The target is the DNA/RNA-binding protein Alba, from Nitrososphaerota.

Target sequence: MILELNLSQKHLQSKETKSSKSPEERDVIFVGTKPIMTYVSATLTQLSTRPTVTIKARGKRITQAVDVSQMIVKRMDSVGYVISDVRISSDSLTSQDGKQRNVSTMEIDISKE

Starting minibinder: SNVANVEKMSPEEKIEALVSLIDKLQATLDRLDAIPEGSEEEKKAYKEAMSLLKQITNLLFDVMANPPAKGIKEVAMRLERLFFRQ

Here is the predicted structure of the unmutated complex.
Amino acid sequence: MILELNLSQKHLQSKETKSSKSPEERDVIFVGTKPIMTYVSATLTQLSTRPTVTIKARGKRITQAVDVSQMIVKRMDSVGYVISDVRISSDSLTSQDGKQRNVSTMEIDISKE
Amino acid sequence: SNVANVEKMSPEEKIEALVSLIDKLQATLDRLDAIPEGSEEEKKAYKEAMSLLKQITNLLFDVMANPPAKGIKEVAMRLERLFFRQ
């Protein structure tokens, strides 16, 4: 059930600290390795001030992004939140070793209709 | 009738409850920082933190059904600080 407790969550918080410094990130939630309810709660609070919030994920995190979006639209059905767009792509990224790698990317928009 | 106590709370009381739960989660995460990796104490504290996070999220769902005029921005800021530490 719980796979393992992992102190590396604190190191992963440092990576997400980089992404949280941009003002536009307030309406984009980039799914990383934190517990899934972290992203659910962040998305909910952004929806309180934004007409649309985008959930973005790469690679194996795409599954978690779908789960976050579904939790919100199903629980908030009576309020009128819907998936308003889904965008998929394969991005070419240069890793730290200088090599090009393709990574699957998904963006999910949640809006109030 | 399956009326929960949360349904009878004012929006302001719900915000206060959110802040209280966030403070408890902060304290649990701070305790996790001091607990040896792999210990049974770490496992218990991590489960406690996950339970608190779930409670916060469920209360947020309820609040967002009828958001109060104030308090949500502060909750959002507290959660961002908690999860994305600065």
């Amino acid at each position: 059930m719980i796979l393992e407790l992992n102190l590396s969550q604190k190191h992963l918080q440092s990576k997400e600290t980089k992404s949280s410094k941009s003002p536009e990130e307030r309406d984009v939630i980039f799914v990383g390795t934190k517990p899934i309810m972290t992203y659910v709660s962040a998305t909910l609070t952004q929806l309180s001030t934004r007409p649309t919030v985008t959930i973005k994920a790469r690679g194996k995190r795409i599954t978690q992004a779908v789960d976050v979006s579904q939790m919100i639209v199903k629980r908030m059905d009576s309020v009128g939140y819907v998936i308003s767009d889904v965008r998929i792509s394969s991005d070419s990224l240069t890793s730290q070793d200088g090599k090009q790698r393709n990574v699957s990317t998904m963006e999910i928009d949640i809006s109030k209709e | 009738s399956n009326v929960a106590n949360v349904e009878k709370m004012s929006p302001e009381e719900k915000i206060e409850a959110l802040v209280s739960l966030i403070d408890k989660l902060q304290a649990t995460l701070d305790r996790l920082d001091a607990i040896p990796e792999g210990s049974e104490e770490e496992k218990k504290a991590y489960k406690e933190a996950m339970s608190l996070l779930k409670q916060i999220t469920n209360l947020l769902f309820d609040v967002m059904a009828n958001p109060p005029a104030k308090g949500i921005k502060e909750v959002a800021m507290r959660l961002e600080r908690l999860f994305f530490r600065q």

Every structure and every verdict on binding here is computed, not measured.

The first step swaps binder Tyr46 to Asn and Met64 to Val, and the variant is predicted to bind better. Both sit on helix 2. Tyr46 only grazed the target, and Asn46 makes no steady contact. Met64 lay against target Leu47, Ser48 and Met76, whereas Val64 meets Leu44, Met76 and Tyr81. The shorter side chain may let the helix settle closer, since binder Leu60 now reaches target Leu44 and binder Thr57 hydrogen-bonds to target Ser41. This design, with both swaps, becomes the current lead.

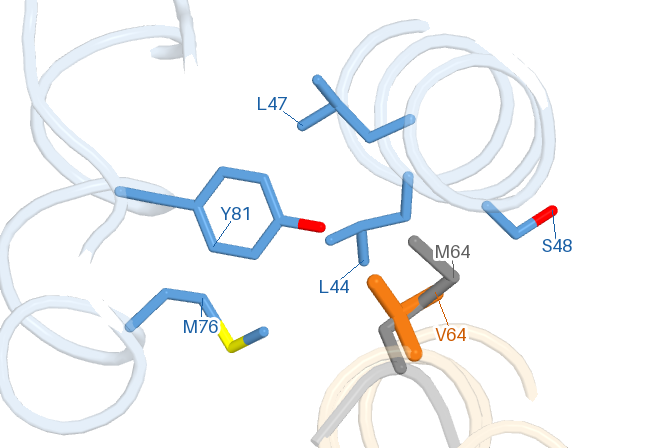
Met64 to Val beside target Leu44, Met76 and Tyr81, with the old side chain gray, the new one orange and target residues blue. Here and below, any dashes link polar atoms that lie close in one sampled model; some don't hold up in repeat predictions, and the text doesn't count them.

On binder helix 3, Glu80 to Arg and Phe84 to His leave the ranking about level. Neither residue at position 80 holds a contact. Phe84 rested on target Lys34, Tyr39 and Ala42, while His84 merely brushes Leu12 in a shifted pose. That packing appears dispensable, but the current lead stays.

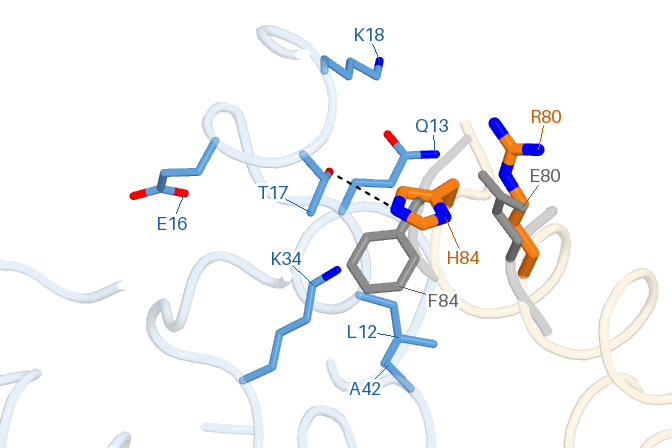
Phe84 to His and Glu80 to Arg, with target Leu12, Lys34 and Ala42.

With Thr57 to Lys, Lys73 to His and Phe84 to Asn, the binder ranks far lower and cannot be placed reliably on the target. In the current lead, Thr57 fits against target Met37 and Val40 while bonding to Ser41. A long, charged lysine plausibly suits that partly hydrophobic spot poorly, although the other swaps may contribute. None is kept.

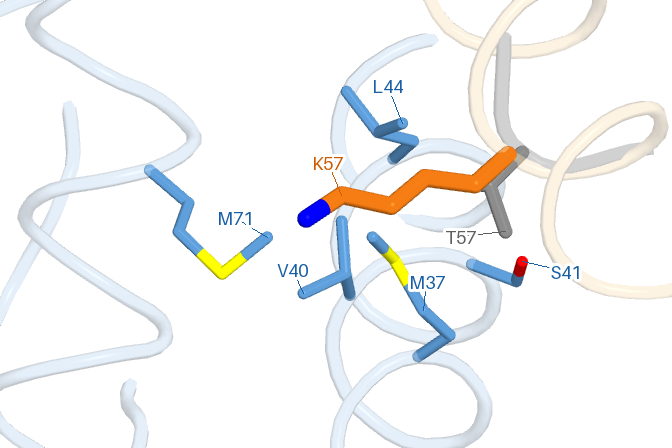
Thr57 to Lys, laid onto the earlier pose, with target Met37, Val40 and Ser41.

Next come Asp30 to Asn, Asn46 to Trp and Phe61 to Ala, which score far below the current lead. Again no trustworthy pose emerges. Binder Asp30 and Asn46 had no steady contacts to lose, but Phe61 lay among target Val40, Leu44, Ile72, Arg75 and Met76. Alanine's methyl group cannot fill that largely hydrophobic pocket, a likely cause of the drop.

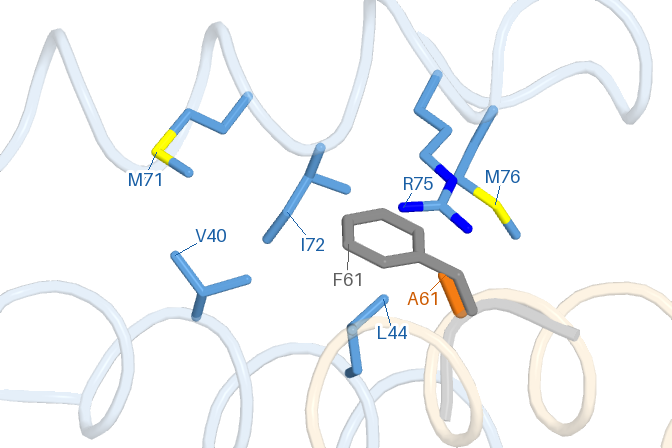
Phe61 to Ala, laid onto the earlier pose, with target Val40, Leu44, Ile72 and Met76.

Swapping Ala65 to Leu, Arg85 to Lys and Gln86 to Met gives a binder predicted to bind much worse. Leu65 presses on target Met76 and Val79, which alanine only skimmed. At the binder's tail, Lys85 gains target Gln13 and Met86 holds nothing. Binder Phe84 loses target Tyr39, but contacts appear elsewhere, so they do not readily explain the fall.

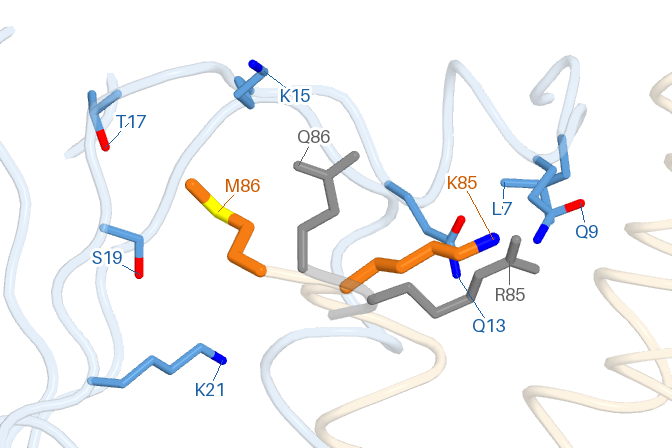
Gln86 to Met and Arg85 to Lys, with target Gln13 and Lys15.

The pair Lys73 to Arg and Gln86 to Asn also ranks far lower. Binder Lys73, on helix 3, leaned on target Thr49, and arginine loses that contact despite keeping the charge. Position 86 touches the target only faintly either way. These changes seem too small to account for the result.

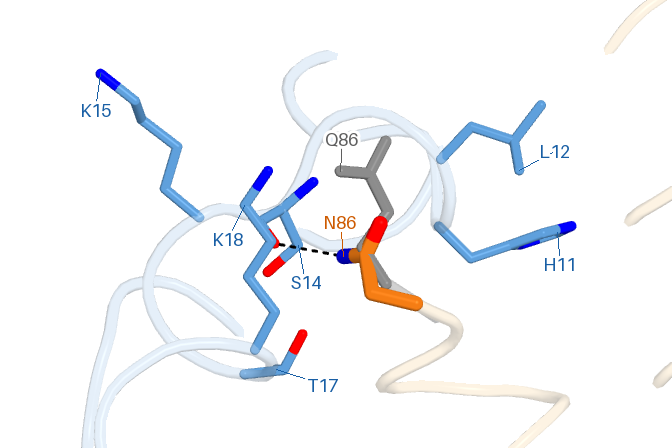
Gln86 to Asn, with target Leu12, Ser14 and Lys15.

The seventh step swaps Ile15 to Leu, Lys73 to His and Phe83 to Tyr, and scores above the current lead. Binder position 15 stays out of the interface, and His73 preserves the contact with target Thr49. Like the phenylalanine before it, Tyr83 lies on target Thr38 and Ser41 and bonds through its backbone to Lys34. In a shifted pose, it trades target Leu12 for Ala42 and takes over the hydrogen bond to Ser41 from binder Thr57. A ring with a hydroxyl plausibly suits this patch of small, partly polar residues, though its effect is not isolated. All three swaps are carried forward.

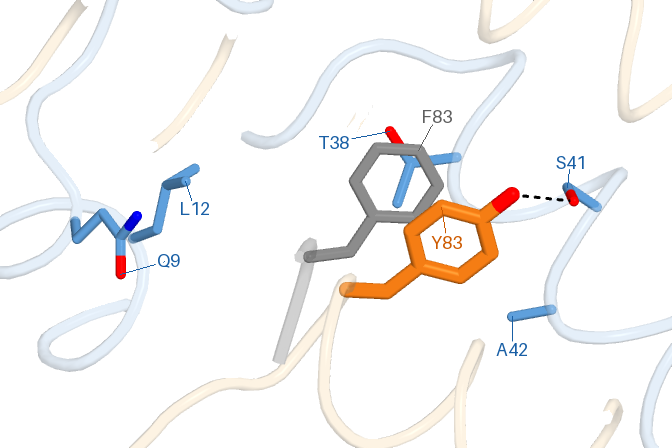
Phe83 to Tyr, with target Thr38, Ser41 and Ala42.

After Met50 to Gln and Leu60 to Arg, both on helix 2, the binder is predicted to bind much worse and has no dependable pose. Met50 had covered target Leu5 and Pro35, and Leu60 had covered target Ser41 and Leu44. Both swaps put polar groups against mostly nonpolar partners, where they would probably shed water with little in return.

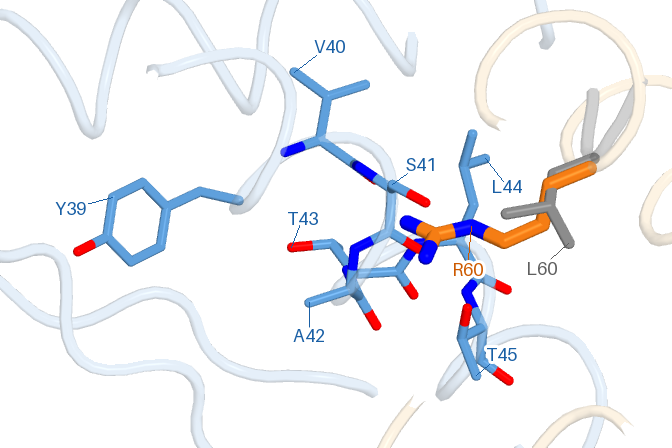
Leu60 to Arg, laid onto the earlier pose, with target Ser41 and Leu44.

Leu29 to Phe with Phe61 to Tyr ranks about even with the current lead. On binder helix 1, Phe29 exchanges a faint touch on target Gln9 for packing against Leu7. Tyr61 loses target Val40, keeps Leu44, Ile72, Arg75 and Met76, and hydrogen-bonds to the backbone of Met71. The pocket seems to accept another aromatic ring, but neither swap is adopted.

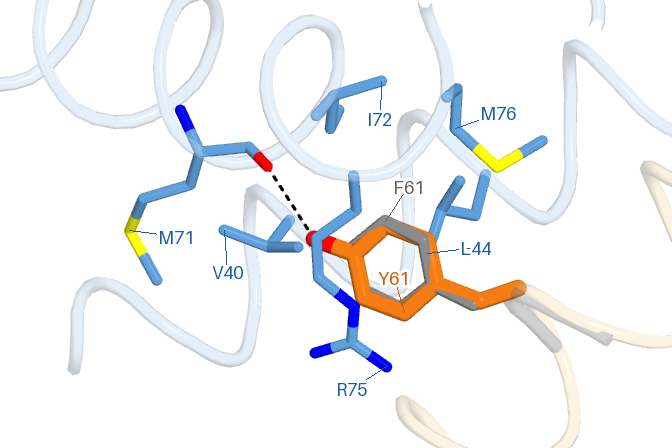
Phe61 to Tyr, with target Leu44, Met71, Ile72, Arg75 and Met76.

Changing binder Thr57 to Phe and His73 to Ser sends the design far down the ranking. Thr57 touched target Met37, Val40 and Ser41, but Phe57 retains only Met37, and Ser73 lets go of target Thr49. The pose shifts, and binder Met50 and Leu53 lose packing too. The bulky ring may be propping helix 2 away from the target.

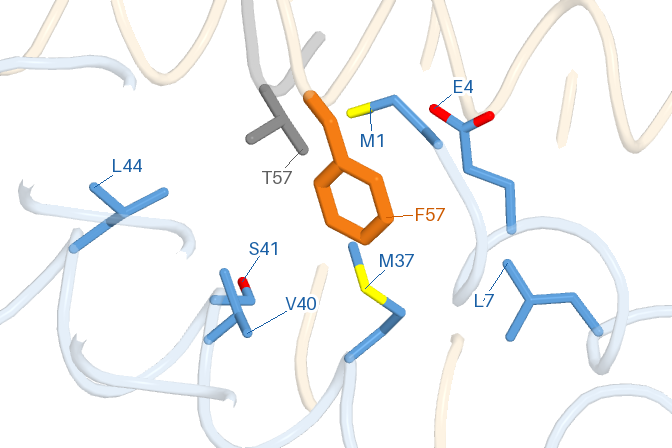
Thr57 to Phe, with target Met37, Val40 and Ser41.

A step combining Ala49 to Leu, Leu60 to Lys and Tyr83 to Phe scores far below the current lead. The binder takes a different pose: Leu49 finds target Met37, Lys60 leaves target Ser41 and Leu44 for Leu3 and Ser48, and Phe83 holds none of tyrosine's contacts. Since earlier leads accommodated Phe83, suspicion falls more on the charge at position 60, as with arginine.

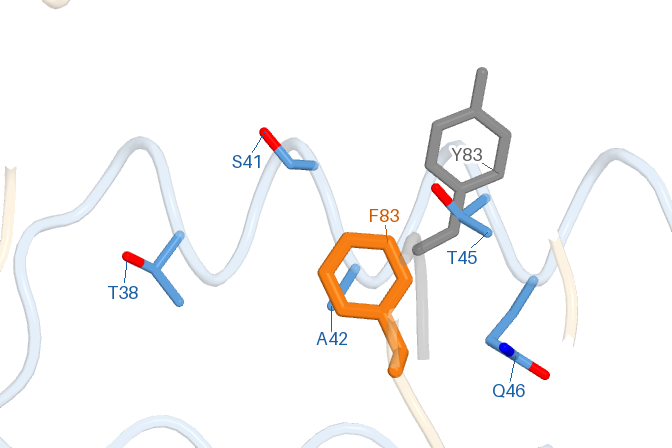
Tyr83 to Phe, with the old binder laid onto the new pose, near target Thr38, Ser41 and Ala42.

The variant with Phe61 to Val and Val64 to His is predicted to bind much worse. Of the target pocket around binder Phe61, valine reaches only Met76. His64 keeps most of its predecessor's packing and adds hydrogen bonds to target Tyr81 and the backbone of Leu44. These apparently cannot make up for the missing ring, and burying histidine may carry its own cost.

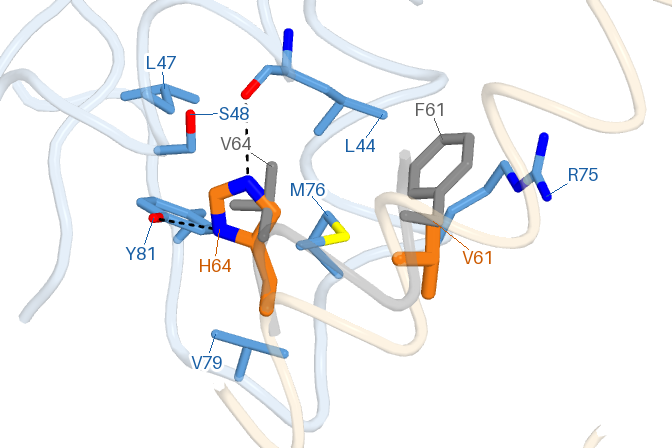
Val64 to His and Phe61 to Val, with target Leu44, Met76 and Tyr81.

Asp33 to Asn and Met50 to Val together rank lower. On binder helix 1, Asn33 still touches target Gln9 but lacks aspartate's hydrogen bond to its backbone. The shorter Val50 keeps target Leu5 and loses Pro35. Either loss could explain the decline.

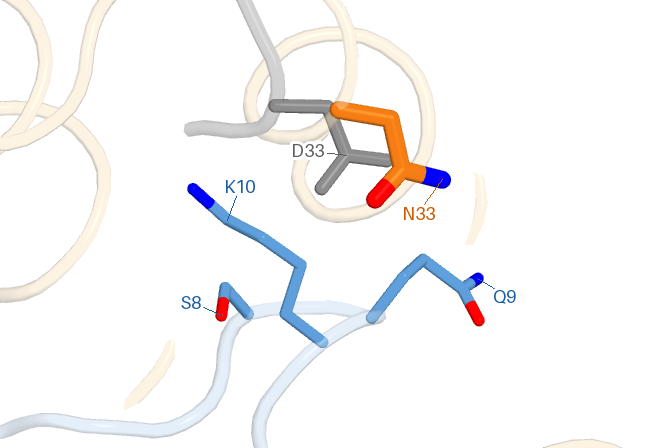
Asp33 to Asn, with target Ser8, Gln9 and Lys10.

With Phe61 to Leu and Arg85 to Asn, the design scores far below the current lead. Binder Arg85 had only grazed target Gln13. Leu61, however, holds none of the ring's contacts, and as the pose shifts, binder Thr57, Leu60 and Val64 all lose some packing. Hydrophobicity alone seems insufficient at position 61, where the size and flat shape of a ring probably matter.

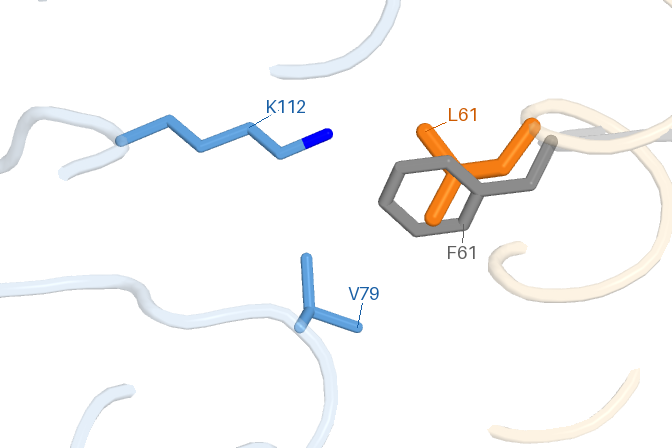
Phe61 to Leu, with the old binder laid onto the new pose, near target Val79 and Lys112.

The following step, Ala65 to Ile and Leu79 to His, ranks much lower. Binder Ile65 adds target Met76 to alanine's contact with Val79. On helix 3, His79 keeps leucine's partner, target Thr45, while reaching Ala42 and hydrogen-bonding to Ser41. Binder Thr57 and Tyr83 both lose that serine, so the new contacts may displace more useful ones.

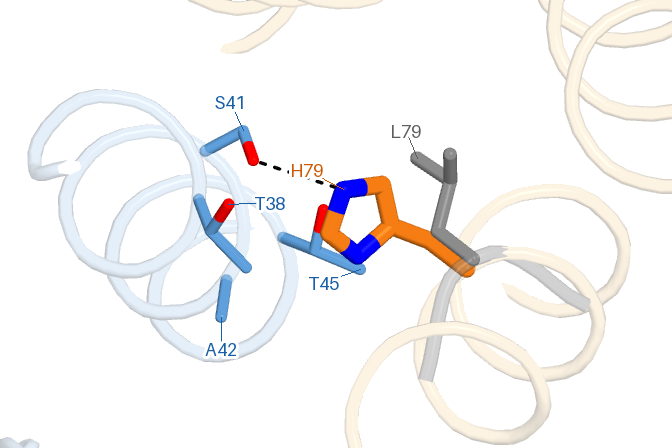
Leu79 to His, with target Ser41, Ala42 and Thr45.

Swapping Asn46 to Arg and Val64 to Met yields a design predicted to bind worse. Binder position 46 only skims the target's N-terminal stretch in either form. Met64 keeps target Ser48 and Tyr81 and gains Leu47, but gives up Leu44 and Met76. This supports the first step's hint that valine fits better, although both comparisons also change position 46.

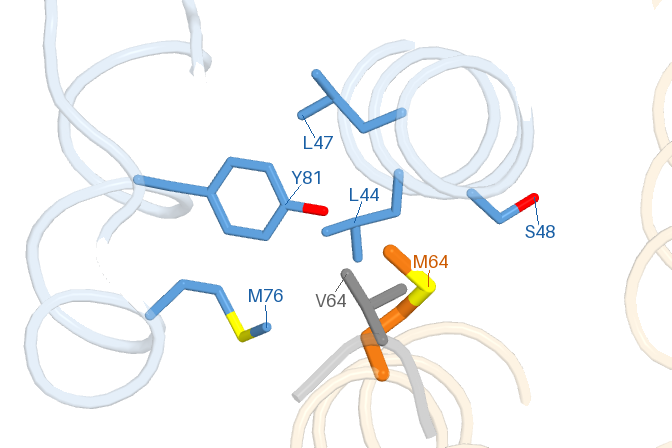
Val64 to Met, with target Leu44, Leu47, Met76 and Tyr81.

Leu25 to Met and Gln86 to Val lift the design above the current lead. Binder position 25 has no steady target contact before or after. At the C-terminus, Gln86 hardly reached target Gln13, whereas Val86 rests on Thr38. The pose shifts, and binder Tyr83 gains hydrogen bonds to target Thr45 and the backbone of Ser41, while binder Phe84 leaves target Ala42. A small nonpolar tail may help seat helix 3, though an indirect effect of Met25 is possible. Both swaps are kept.

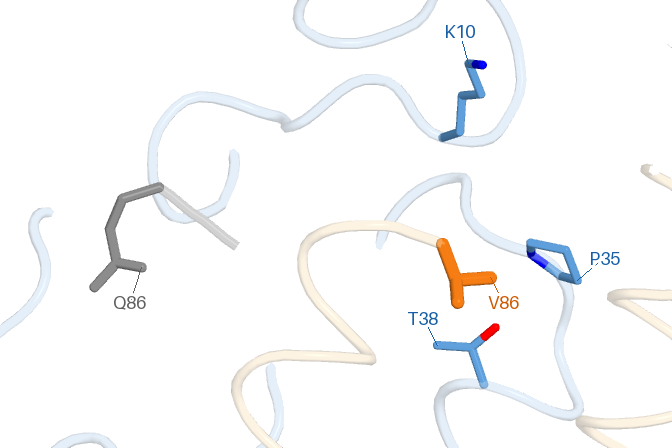
Gln86 to Val, with the old binder laid onto the new pose, near target Pro35 and Thr38.

Replacing two binder acids, Asp33 to Leu and Glu37 to Leu, makes little difference to the ranking. Leu33 forfeits the salt bridge that Asp33 now makes with target Lys10, and loop position 37 has no steady contact either way. The bridge may be worth little, as is common for ion pairs exposed to water. The current lead stands.

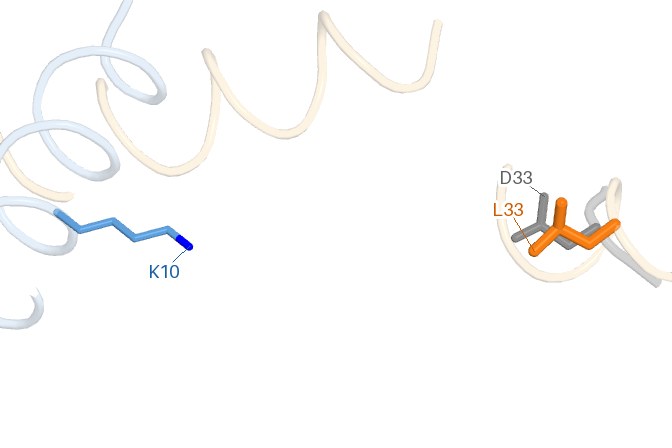
Asp33 to Leu, with target Lys10.

A binder carrying Ile56 to Glu, Ala76 to Leu and Leu79 to Ile is predicted to bind much worse. Glu56, like isoleucine, only brushes target Ser41. Leu76 turns alanine's light touch on target Thr45 into packing, while Ile79 loses that residue. In the shifted pose, binder Thr57 loses target Ser41 and binder Val64 loses target Leu44 and Ser48. Added charge or bulk may disturb how helices 2 and 3 sit together. These swaps are dropped.

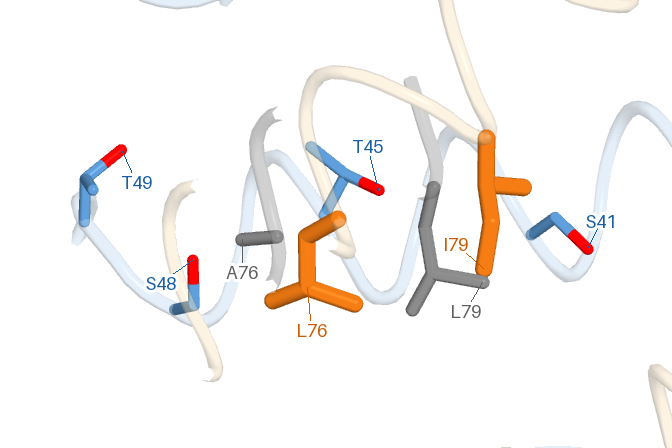
Ala76 to Leu and Leu79 to Ile, with target Ser41, Thr45, Ser48 and Thr49.

The best design overall comes from the seventeenth step and ranks far higher than the start, with a confidently predicted interface. It carries Ile15 to Leu, Leu25 to Met, Tyr46 to Asn, Met64 to Val, Lys73 to His, Phe83 to Tyr and Gln86 to Val.

Final sequence: SNVANVEKMSPEEKLEALVSLIDKMQATLDRLDAIPEGSEEEKKANKEAMSLLKQITNLLFDVVANPPAKGIHEVAMRLERLYFRV

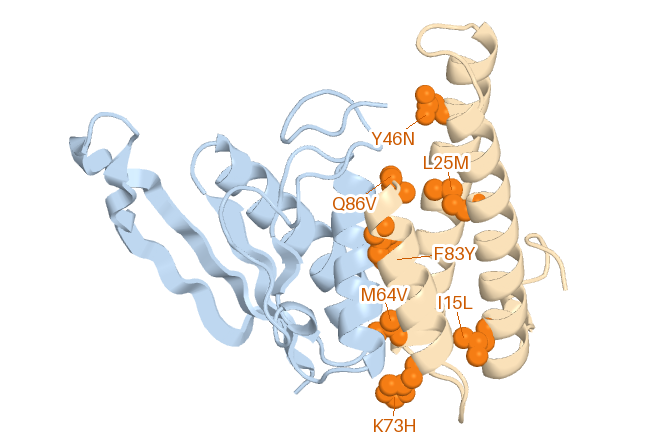
The final complex, with the target pale blue, the binder pale orange and side chains that differ from the start as orange spheres.

The predictions favor a binder whose helix 2 lies closely against the target helices bearing Met37 to Thr49 and Met71 to Met76. Because swaps always came in groups, each preference is an inference. Binder position 61 calls for an aromatic ring, Phe or Tyr, in the pocket around target Leu44, Ile72 and Met76. Around it, the favored binder residues are a small Thr57, a nonpolar Leu60 and a compact Val64, with Met50 and Leu53 covering target Pro35, Met37 and Thr38.

Helix 3 faces a more polar surface. There the predictions favor binder Tyr83, which both packs and hydrogen-bonds at target Ser41 and Thr45, supported by binder Leu79 and the terminal Val86. The side chains at binder positions 33 and 84 appear more negotiable.

Changes to avoid in the binder are a nonaromatic residue at 61, positive charge at 60, large side chains at 57 and, less certainly, extra bulk at 65 or 76 and replacement of Leu79. Designs that gain new contacts while loosening the central packing tend to rank lower.